Designing an antibody Fv against a Peniophora DRBM domain

The binder covers a surface made mostly of β-strands on a DRBM domain-containing protein from an unclassified Peniophora. Small and hydrophobic residues lie beside charged and polar ones on these strands, with loops and helical residues at the margins.

Target sequence: MSSQDPVNLLNDILNKRKSSHLLSWEFQQEGPGHDPVHIAIAKVSGVAVGQGTSKTRKDAKQIAATEAIRVLQASS

Starting design: VH: EVQLVESGGGLVKPGGSLRLSCAASGFTLSKYWANWVRQAPGKGLEWVGRIFSKSYGGPTDYAAPVKGRFTISRDDSKNTLYLQMNSLKSEDTAVYYCTTEPVEGNSPTQGYYWGQGTLVTVSS VL: QSVLTQPPSVSGAPGQRVTISCTGSSSNIGPGIFVYWYQQLPGTAPKLIIYGKNFRRSGVPDRFSASKSGPSASLAITGLQAEDEADYYCQSEDLSLNGALVFGTGTKVTVL

Folding the sequences together gives this model.
């Protein structure tokens, strides 16, 4: 089964809760400039609820979104 | 060089008012959420309130002890954050710090900036 | 008064390992909630040293690390050095308080 992009799924979940405007992103880059680690943090209502790390920002964002979905569904 | 510089602290009597400023340089404040955090002499850190970026709608939130007395605002054209403090009490005596949270866009690896603080003393 | 509890002090000899606990409730230190760590040297502003789940800020020595298990978080300092003597604060965001920042009570680290 093809999975929906976790970022799109996170937005869809928040849209159903009329809370999509509460989503924001923090992006950080650590390590040496020639081989950085990208960090993405999903924030909902100002609360950091998902984090991902990867060689690319896109993958880091997808990992963070996956974690945010789990946190939002567990706390609903 | 990135800096946050607080100003406007001083001695004030109970019931009085003060307005603190926090001037940002070396970065664009409008892309950040901002907080005021205070520290009473010899005590720990206490959150005062937050103002979100205008792209996030610009709401403010306050800690219960200051709600209704303190107002946070920002002037992005001046790259400056403000804290208006009214009806001051002795328990408001503290060093007040402004801080930022990195949000929105492809920010650099920094963004958790802190100023050096400004002292507010509320005393008869 | 903060809602995250830390020991008031910990101490160790140079080269030893110390840990600082940080405990709270499910709404402010539960699953998926991040715990940040600050170092405050005497007379200075706090400095963020750990963000996210366990990432050190650039320039923070490898001897600083953080972990979290259930409603408890921990900062570990290995290879304790004199310059590590400072106050340390944990911080989280409380879901039940609309994301309000919550600081720990603070821990003084003393190097013997």
């Amino acid at each position: 089964m093809s999975s929906q992009d976790p970022v799109n799924l996170l937005n869809d979940i928040l849209n159903k809760r009329k809370s999509s405007h509460l989503l924001s992103w923090e992006f950080q880059q650590e390590g040496p400039g020639h081989d950085p680690v990208h960090i993405a943090i999903a924030k909902v209502s100002g609360v950091a609820v998902g984090q991902g790390t990867s060689k690319t920002r896109k993958d880091a964002k997808q990992i963070a979104a996956t974690e945010a979905i789990r946190v939002l569904q567990a706390s609903s | 060089e990135v800096q946050l510089v607080e100003s406007g602290g001083g001695l004030v009597k109970p019931g009085g008012s003060l307005r603190l400023s926090c001037a940002a340089s070396g970065f664009t404040l409008s892309k950040y959420w901002a907080n005021w955090v205070r520290q009473a002499p010899g005590k720990g850190l206490e959150w005062v309130g937050r103002i979100f970026s205008k792209s996030y709608g610009g709401p403010t939130d306050y800690a219960a002890p200051v709600k209704g007395r303190f107002t946070i605002s920002r002037d992005d054209s001046k790259n400056t954050l403000y804290l208006q403090m009214n009806s001051l009490k002795s328990e408001d005596t503290a060093v007040y710090y402004c801080t930022t949270e990195p949000v929105e866009g492809n920010s650099p690896t920094q963004g958790y900036y802190w100023g050096q603080g400004t002292l507010v003393t509320v005393s008869s | 008064q903060s809602v995250l509890t830390q020991p008031p002090s910990v101490s160790g000899a140079p080269g030893q390992r110390v840990t600082i606990s940080c405990t709270g409730s499910s709404s402010n230190i539960g699953p998926g909630i991040f715990v940040y760590w600050y170092q405050q040297l005497p007379g200075t502003a706090p400095k963020l040293i750990i963000y996210g789940k366990n990432f050190r800020r650039s320039g923070v020595p490898d001897r600083f690390s953080a972990s979290k298990s259930g409603p408890s978080a921990s900062l570990a300092i290995t290879g304790l050095q004199a310059e590590d003597e400072a106050d340390y604060y944990c911080q989280s965001e409380d879901l039940s308080l609309n994301g309000a920042l919550v600081f720990g009570t603070g821990t003084k680290v003393t190097v013997l």

Every structure here is predicted, and every verdict on binding is computed from those models rather than measured. Numbering is sequential along each chain and follows no antibody scheme. Binder residues carry the prefix VH or VL, and residues without a prefix belong to the target. Each step makes a mutation in the best design so far, the incumbent, and is judged against it.

Step 1. VH F52A removes a CDR-H2 ring that rests against Gly46 in a target loop. Introducing it is predicted to lower binding. The variant cannot be placed on the target with confidence, so its contacts are unknown. Glycine leaves its backbone exposed to a flat ring, and alanine is probably too short to cover it. The starting design remains the incumbent.

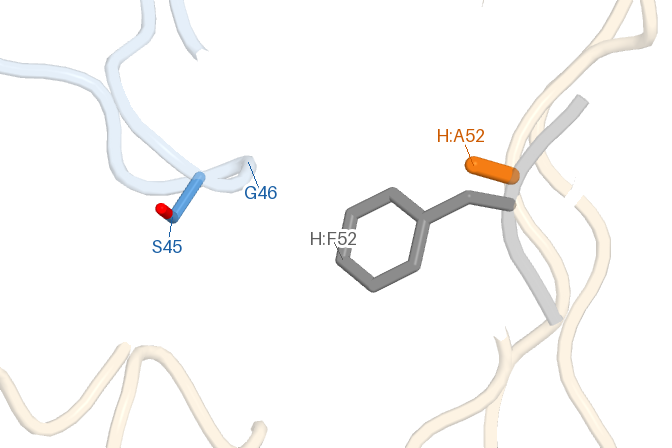
VH F52A near Ser45 and Gly46, with the old side chain in gray, the new one in orange and target residues in blue. Dashes in these pictures mark polar contacts in a single prediction; the discussion ignores those that don't recur across predictions.

Step 2. VH N106D puts a negative charge on a CDR-H3 residue that only grazes Phe27. The predicted effect on binding is about neutral. The aspartate brushes Arg57 without forming a salt bridge, while hydrogen bonds appear between VH Tyr56 and the Gly46 backbone and between the VH Gln110 backbone and Gln28. These changes bring no clear benefit, and the mutation is not kept.

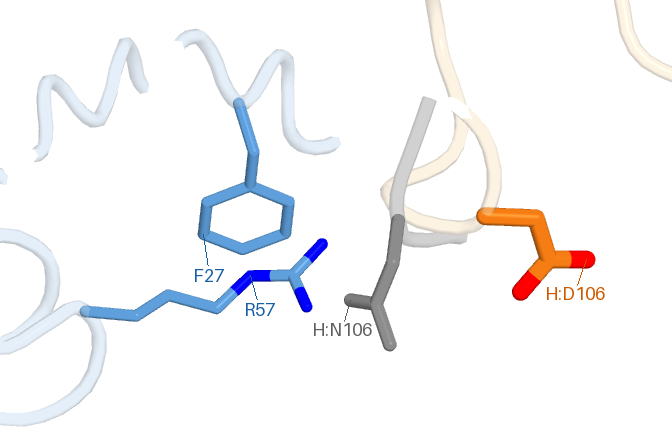
VH N106D with target Phe27 and Arg57.

Step 3. VL Y36W enlarges a CDR-L1 aromatic residue in faint contact with Ala48. What it does in the model is boost binding greatly, and the variant becomes the incumbent. Tryptophan still only skims Ala48. The VL Ser58 backbone gains a hydrogen bond to Glu30, while VL Phe34 leaves Ile41 and VL Leu95 leaves Val47. The larger ring may change how VL sits on the strands, but the contacts do not explain so large a gain.

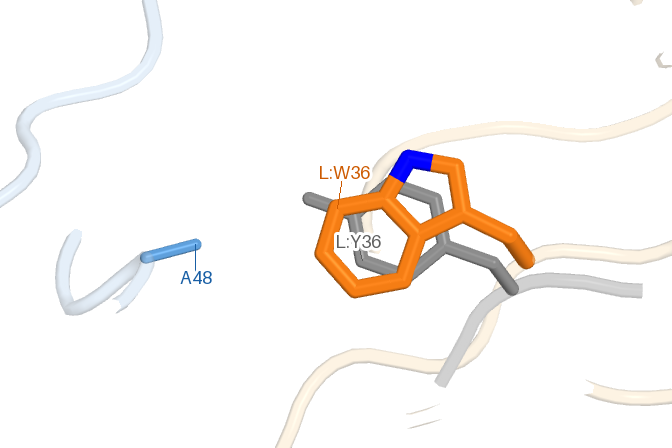
VL Y36W beside target Ala48.

Step 4. VL F34I substitutes a branched aliphatic side chain for a CDR-L1 ring lying along Ala48, Val49, Gly50 and Gln51. The variant's predicted engagement with the target intensifies. Isoleucine packs against Ala48 alone, but nearby VL Gly32 now makes a backbone-to-backbone hydrogen bond with Gly50. The framework residue VL Tyr51 trades its Gln28 packing and Glu30 hydrogen bond for Ile41 packing and a Glu26 hydrogen bond, and VL Ser58 releases Glu30. The smaller side chain plausibly lets the loop backbone approach the strand. The incumbent now carries VL Y36W+F34I.

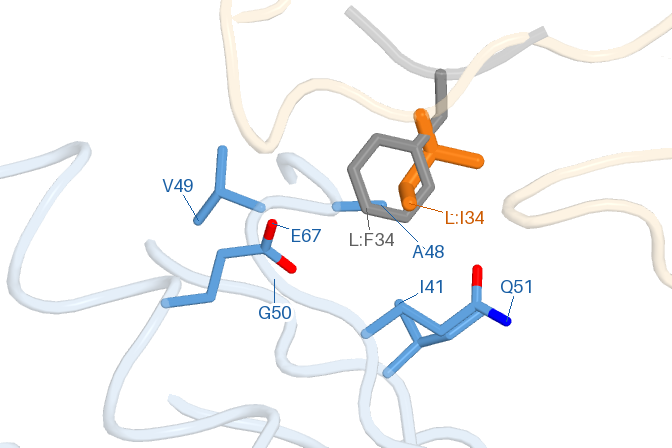
VL F34I with target Ile41, Ala48 through Gln51, and Glu67.

Step 5. VH Y112D replaces a CDR-H3 tyrosine that both packs against Glu26 and hydrogen-bonds to it. Introducing it is expected to lower binding sharply, and it is discarded. No reliable bound arrangement emerges. Aspartate offers neither the ring nor the hydroxyl donor, and its charge probably repels the glutamate.

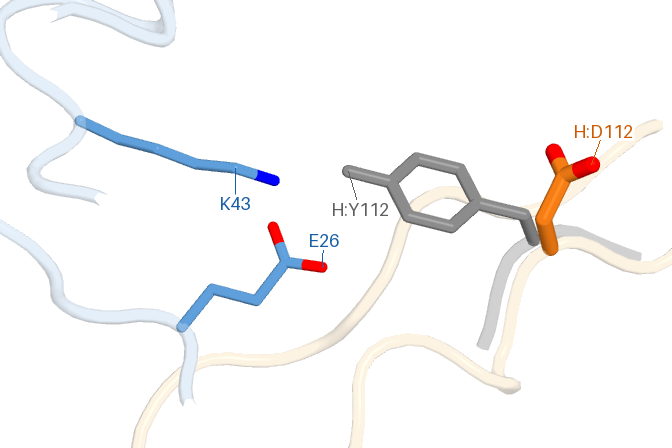
VH Y112D with target Glu26 and Lys43.

Step 6. VH E101T changes the CDR-H3 glutamate that forms a salt bridge with Lys43. The computed effect on binding is detrimental. Threonine hardly reaches the lysine, which suggests that this position needs the length and charge of glutamate. The incumbent stands.

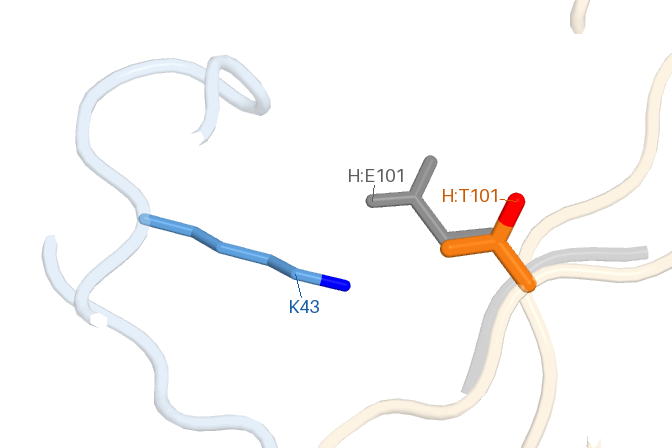
VH E101T beside target Lys43.

Step 7. VH Y56K alters a CDR-H2 tyrosine that leans on Leu22 and hydrogen-bonds to the Gly46 backbone. What it does, by prediction, is reduce binding. Lysine finds hydrogen bonds to Ser24 and the backbones of His21 and Leu23. Some contacts form elsewhere, but VL Gly32 loses its bond to Gly50 and VL Lys53 its salt bridge with Glu67. Polar bonds from a flexible side chain apparently do not make up for the ring and its hydroxyl, so tyrosine stays.

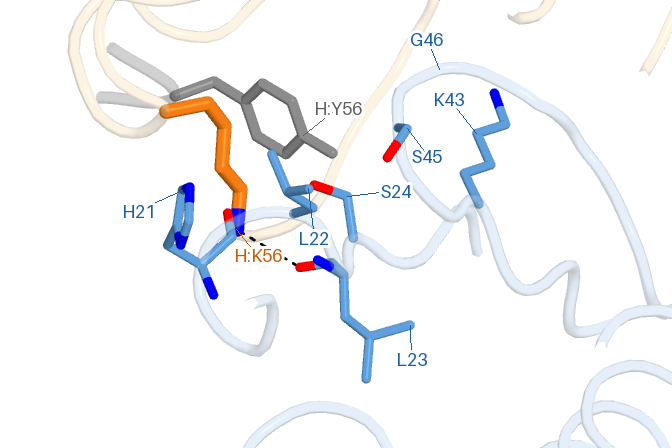
VH Y56K with target His21 through Ser24, Lys43, Ser45 and Gly46.

Step 8. VH P102G removes a CDR-H3 proline that sits against Glu26 and whose backbone hydrogen-bonds to Lys43. The variant's modelled engagement fades, and it is set aside. Glycine makes only glancing contact with Glu26, Gln28 and Lys43. Among other shifts, VH Trp33 comes off Ser24 and the bond between VL Gly32 and Gly50 disappears. Proline likely supplies both a packing surface and a rigidity that glycine lacks.

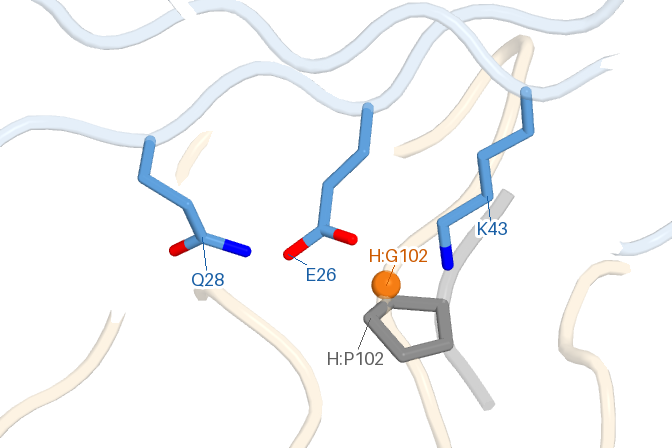
VH P102G with target Glu26, Gln28 and Lys43.

Step 9. VH V103D places an acid where a CDR-H3 valine lightly touches Ser24, Trp25 and Lys43. Introducing it is predicted to lower binding greatly, so valine is retained. The modelled complex is too uncertain to read, and valine's sparse contacts do not account for the loss. The valine may shape the loop, or a carboxylate may be costly to shield from water here.

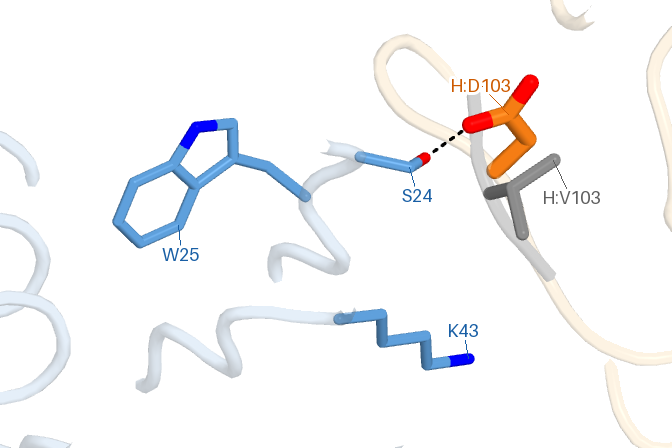
VH V103D with target Ser24, Trp25 and Lys43.

Step 10. VL P31T exchanges a CDR-L1 proline that just reaches Val71 on a target helix. The predicted effect on binding is unfavorable, and the incumbent is unchanged. Threonine touches Val71 just as lightly, so the contacts offer no explanation. One possibility is that proline holds the backbone of the adjacent VL Gly32 in a useful shape.

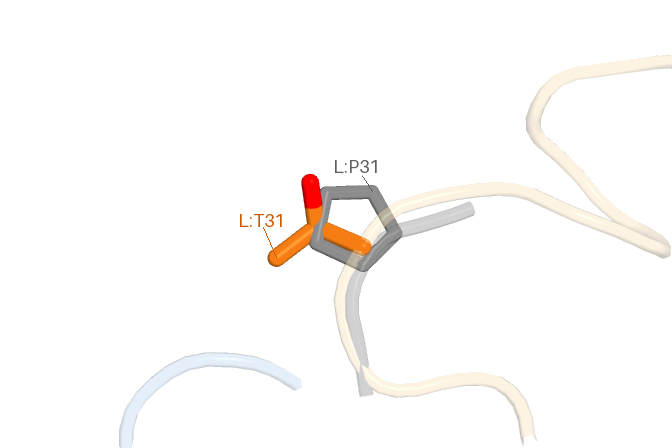
VL P31T, with no target residue close enough to be drawn.

Step 11. VL E93N shortens and neutralizes a CDR-L3 glutamate that lies against Val47 and hydrogen-bonds to the Ala48 backbone. What it does in the model is reduce binding severely. Asparagine still meets Val47, but it now packs against Gly46 and bonds to that backbone instead. VH Phe52 and VH Tyr56 lose their hold on Gly46, and VL Gly32 parts from Gly50, although VL Trp36 and VL Tyr51 gain contacts. The shorter side chain seems to shift the fit of both chains, and glutamate is kept.

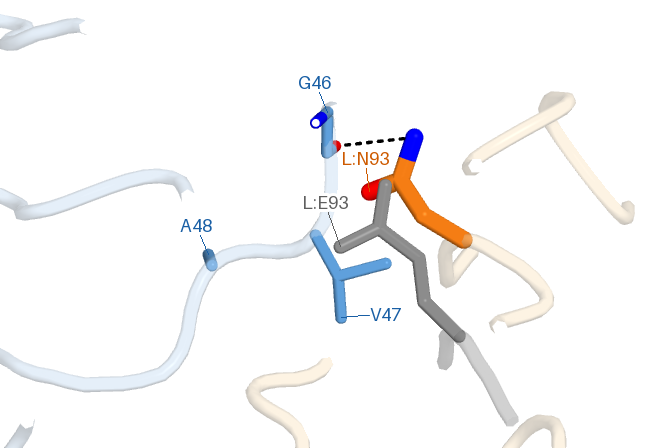
VL E93N with target Gly46, Val47 and Ala48.

Step 12. VH Y56V puts a small hydrophobic residue in place of the tyrosine spanning Leu22 and the Gly46 backbone. The variant's predicted engagement fades markedly, and the incumbent holds. Valine merely brushes His21 and Leu22. VH Tyr112 gains a hydrogen bond to Lys43, while VL Gly32 again loses Gly50. Taken with the milder loss for lysine, this suggests that reach and hydrogen bonding matter here, and that tyrosine usefully adds a ring to both.

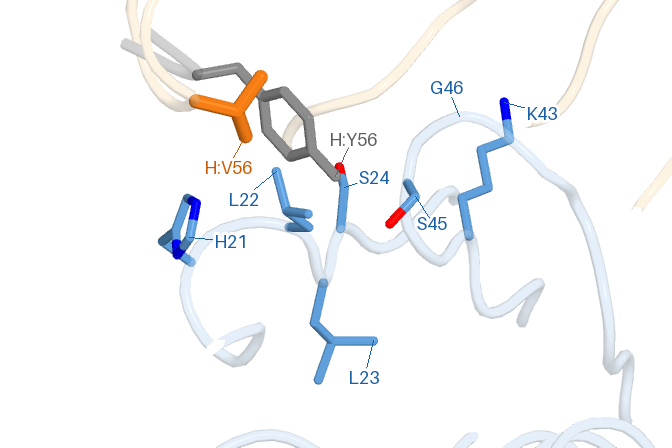
VH Y56V with target His21 through Ser24, Lys43, Ser45 and Gly46.

Step 13. VL G32L adds a side chain to the CDR-L1 glycine whose backbone pairs with that of Gly50. Introducing it is expected to lower binding. Leucine packs against Arg70 and Val71, but the backbone bond is gone. Its bulk probably holds the loop away from the strand, and the mutation is dropped.

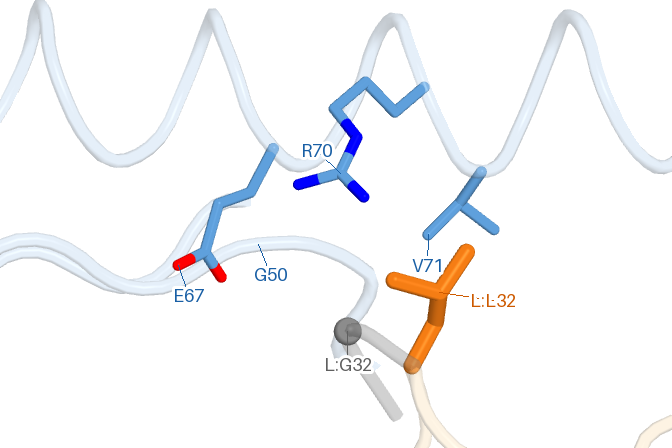
VL G32L with target Gly50, Glu67, Arg70 and Val71.

Step 14. VH P108N replaces a CDR-H3 proline resting on Gln28 and Gln29. The computed effect on binding is roughly neutral. Asparagine makes no lasting contact with the target, so the proline's packing against these polar residues appears to contribute little. The incumbent is retained.

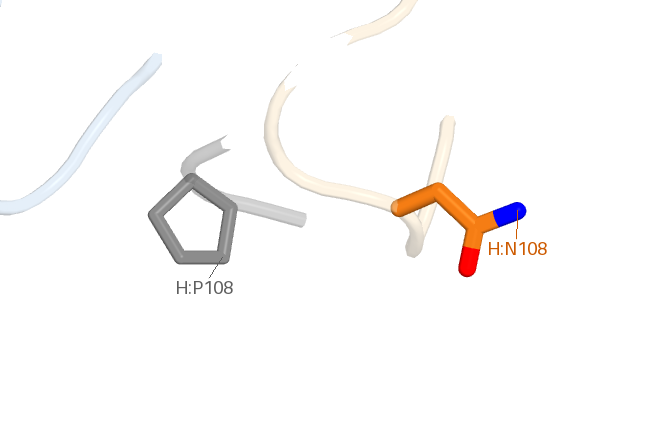
VH P108N, with the old binder laid onto the new pose and no target residue near enough to be drawn.

Step 15. VL G32N puts a polar amide on the glycine bonded to the Gly50 backbone. What it does, by prediction, is reduce binding greatly. Asparagine packs against Val71 and forfeits the backbone bond. VL Ile34 picks up Ile41 and Gln51, while VL Phe55 leaves Glu30. Since a hydrophobic and a polar side chain both lose the bond, glycine's small size or backbone freedom is probably what counts, and it stays.

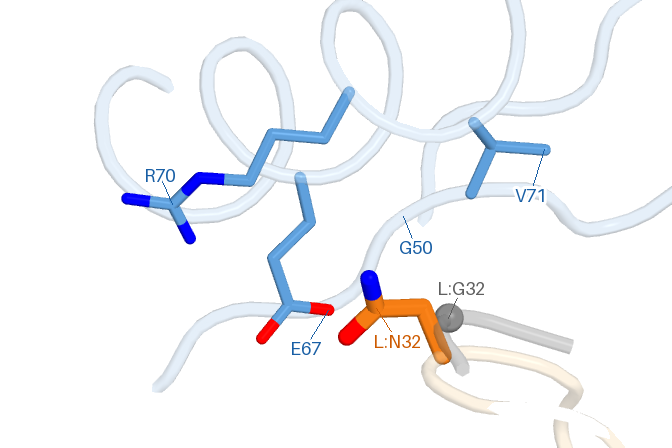
VL G32N with target Gly50, Glu67, Arg70 and Val71.

The best design overall carries VL Y36W+F34I with VH unchanged. It is predicted to bind far better than the start, and its modelled interface is moderately confident.

Final design: VH: EVQLVESGGGLVKPGGSLRLSCAASGFTLSKYWANWVRQAPGKGLEWVGRIFSKSYGGPTDYAAPVKGRFTISRDDSKNTLYLQMNSLKSEDTAVYYCTTEPVEGNSPTQGYYWGQGTLVTVSS VL: QSVLTQPPSVSGAPGQRVTISCTGSSSNIGPGIIVWWYQQLPGTAPKLIIYGKNFRRSGVPDRFSASKSGPSASLAITGLQAEDEADYYCQSEDLSLNGALVFGTGTKVTVL

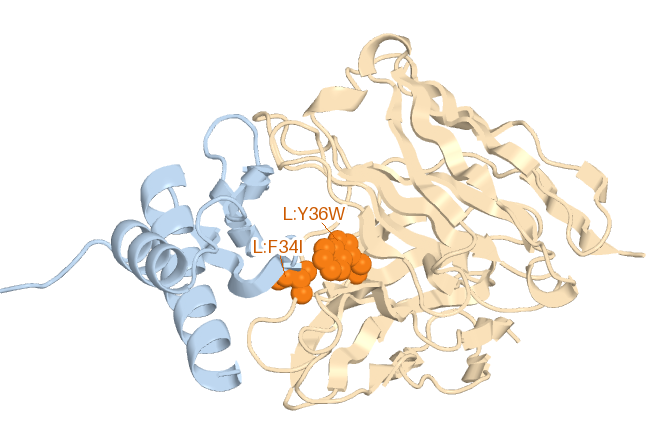
The final complex, with the target in pale blue, the binder in pale orange and the side chains of VL Y36W+F34I as orange spheres.

Along the target strand from Val47 to Gln51, the predictions favor a close fit with backbone hydrogen bonds. That means tryptophan at VL 36 and isoleucine at VL 34 over Ala48, glycine at VL 32 to pair with Gly50, and glutamate at VL 93 to reach the Ala48 backbone. Around Leu22 and Gly46 they favor aromatic rings, namely VH Phe52 and VH Tyr56. The charged patch is best met by VH Glu101 opposite Lys43, with VH Tyr112 and a rigid VH Pro102 against Glu26.

The predictions argue against trimming those VH rings, placing aspartate at VH 103 or VH 112, adding bulk at VL 32, or exchanging VL Pro31 for threonine. VH 106 and VH 108 each tolerate the substitution tried, with no predicted gain.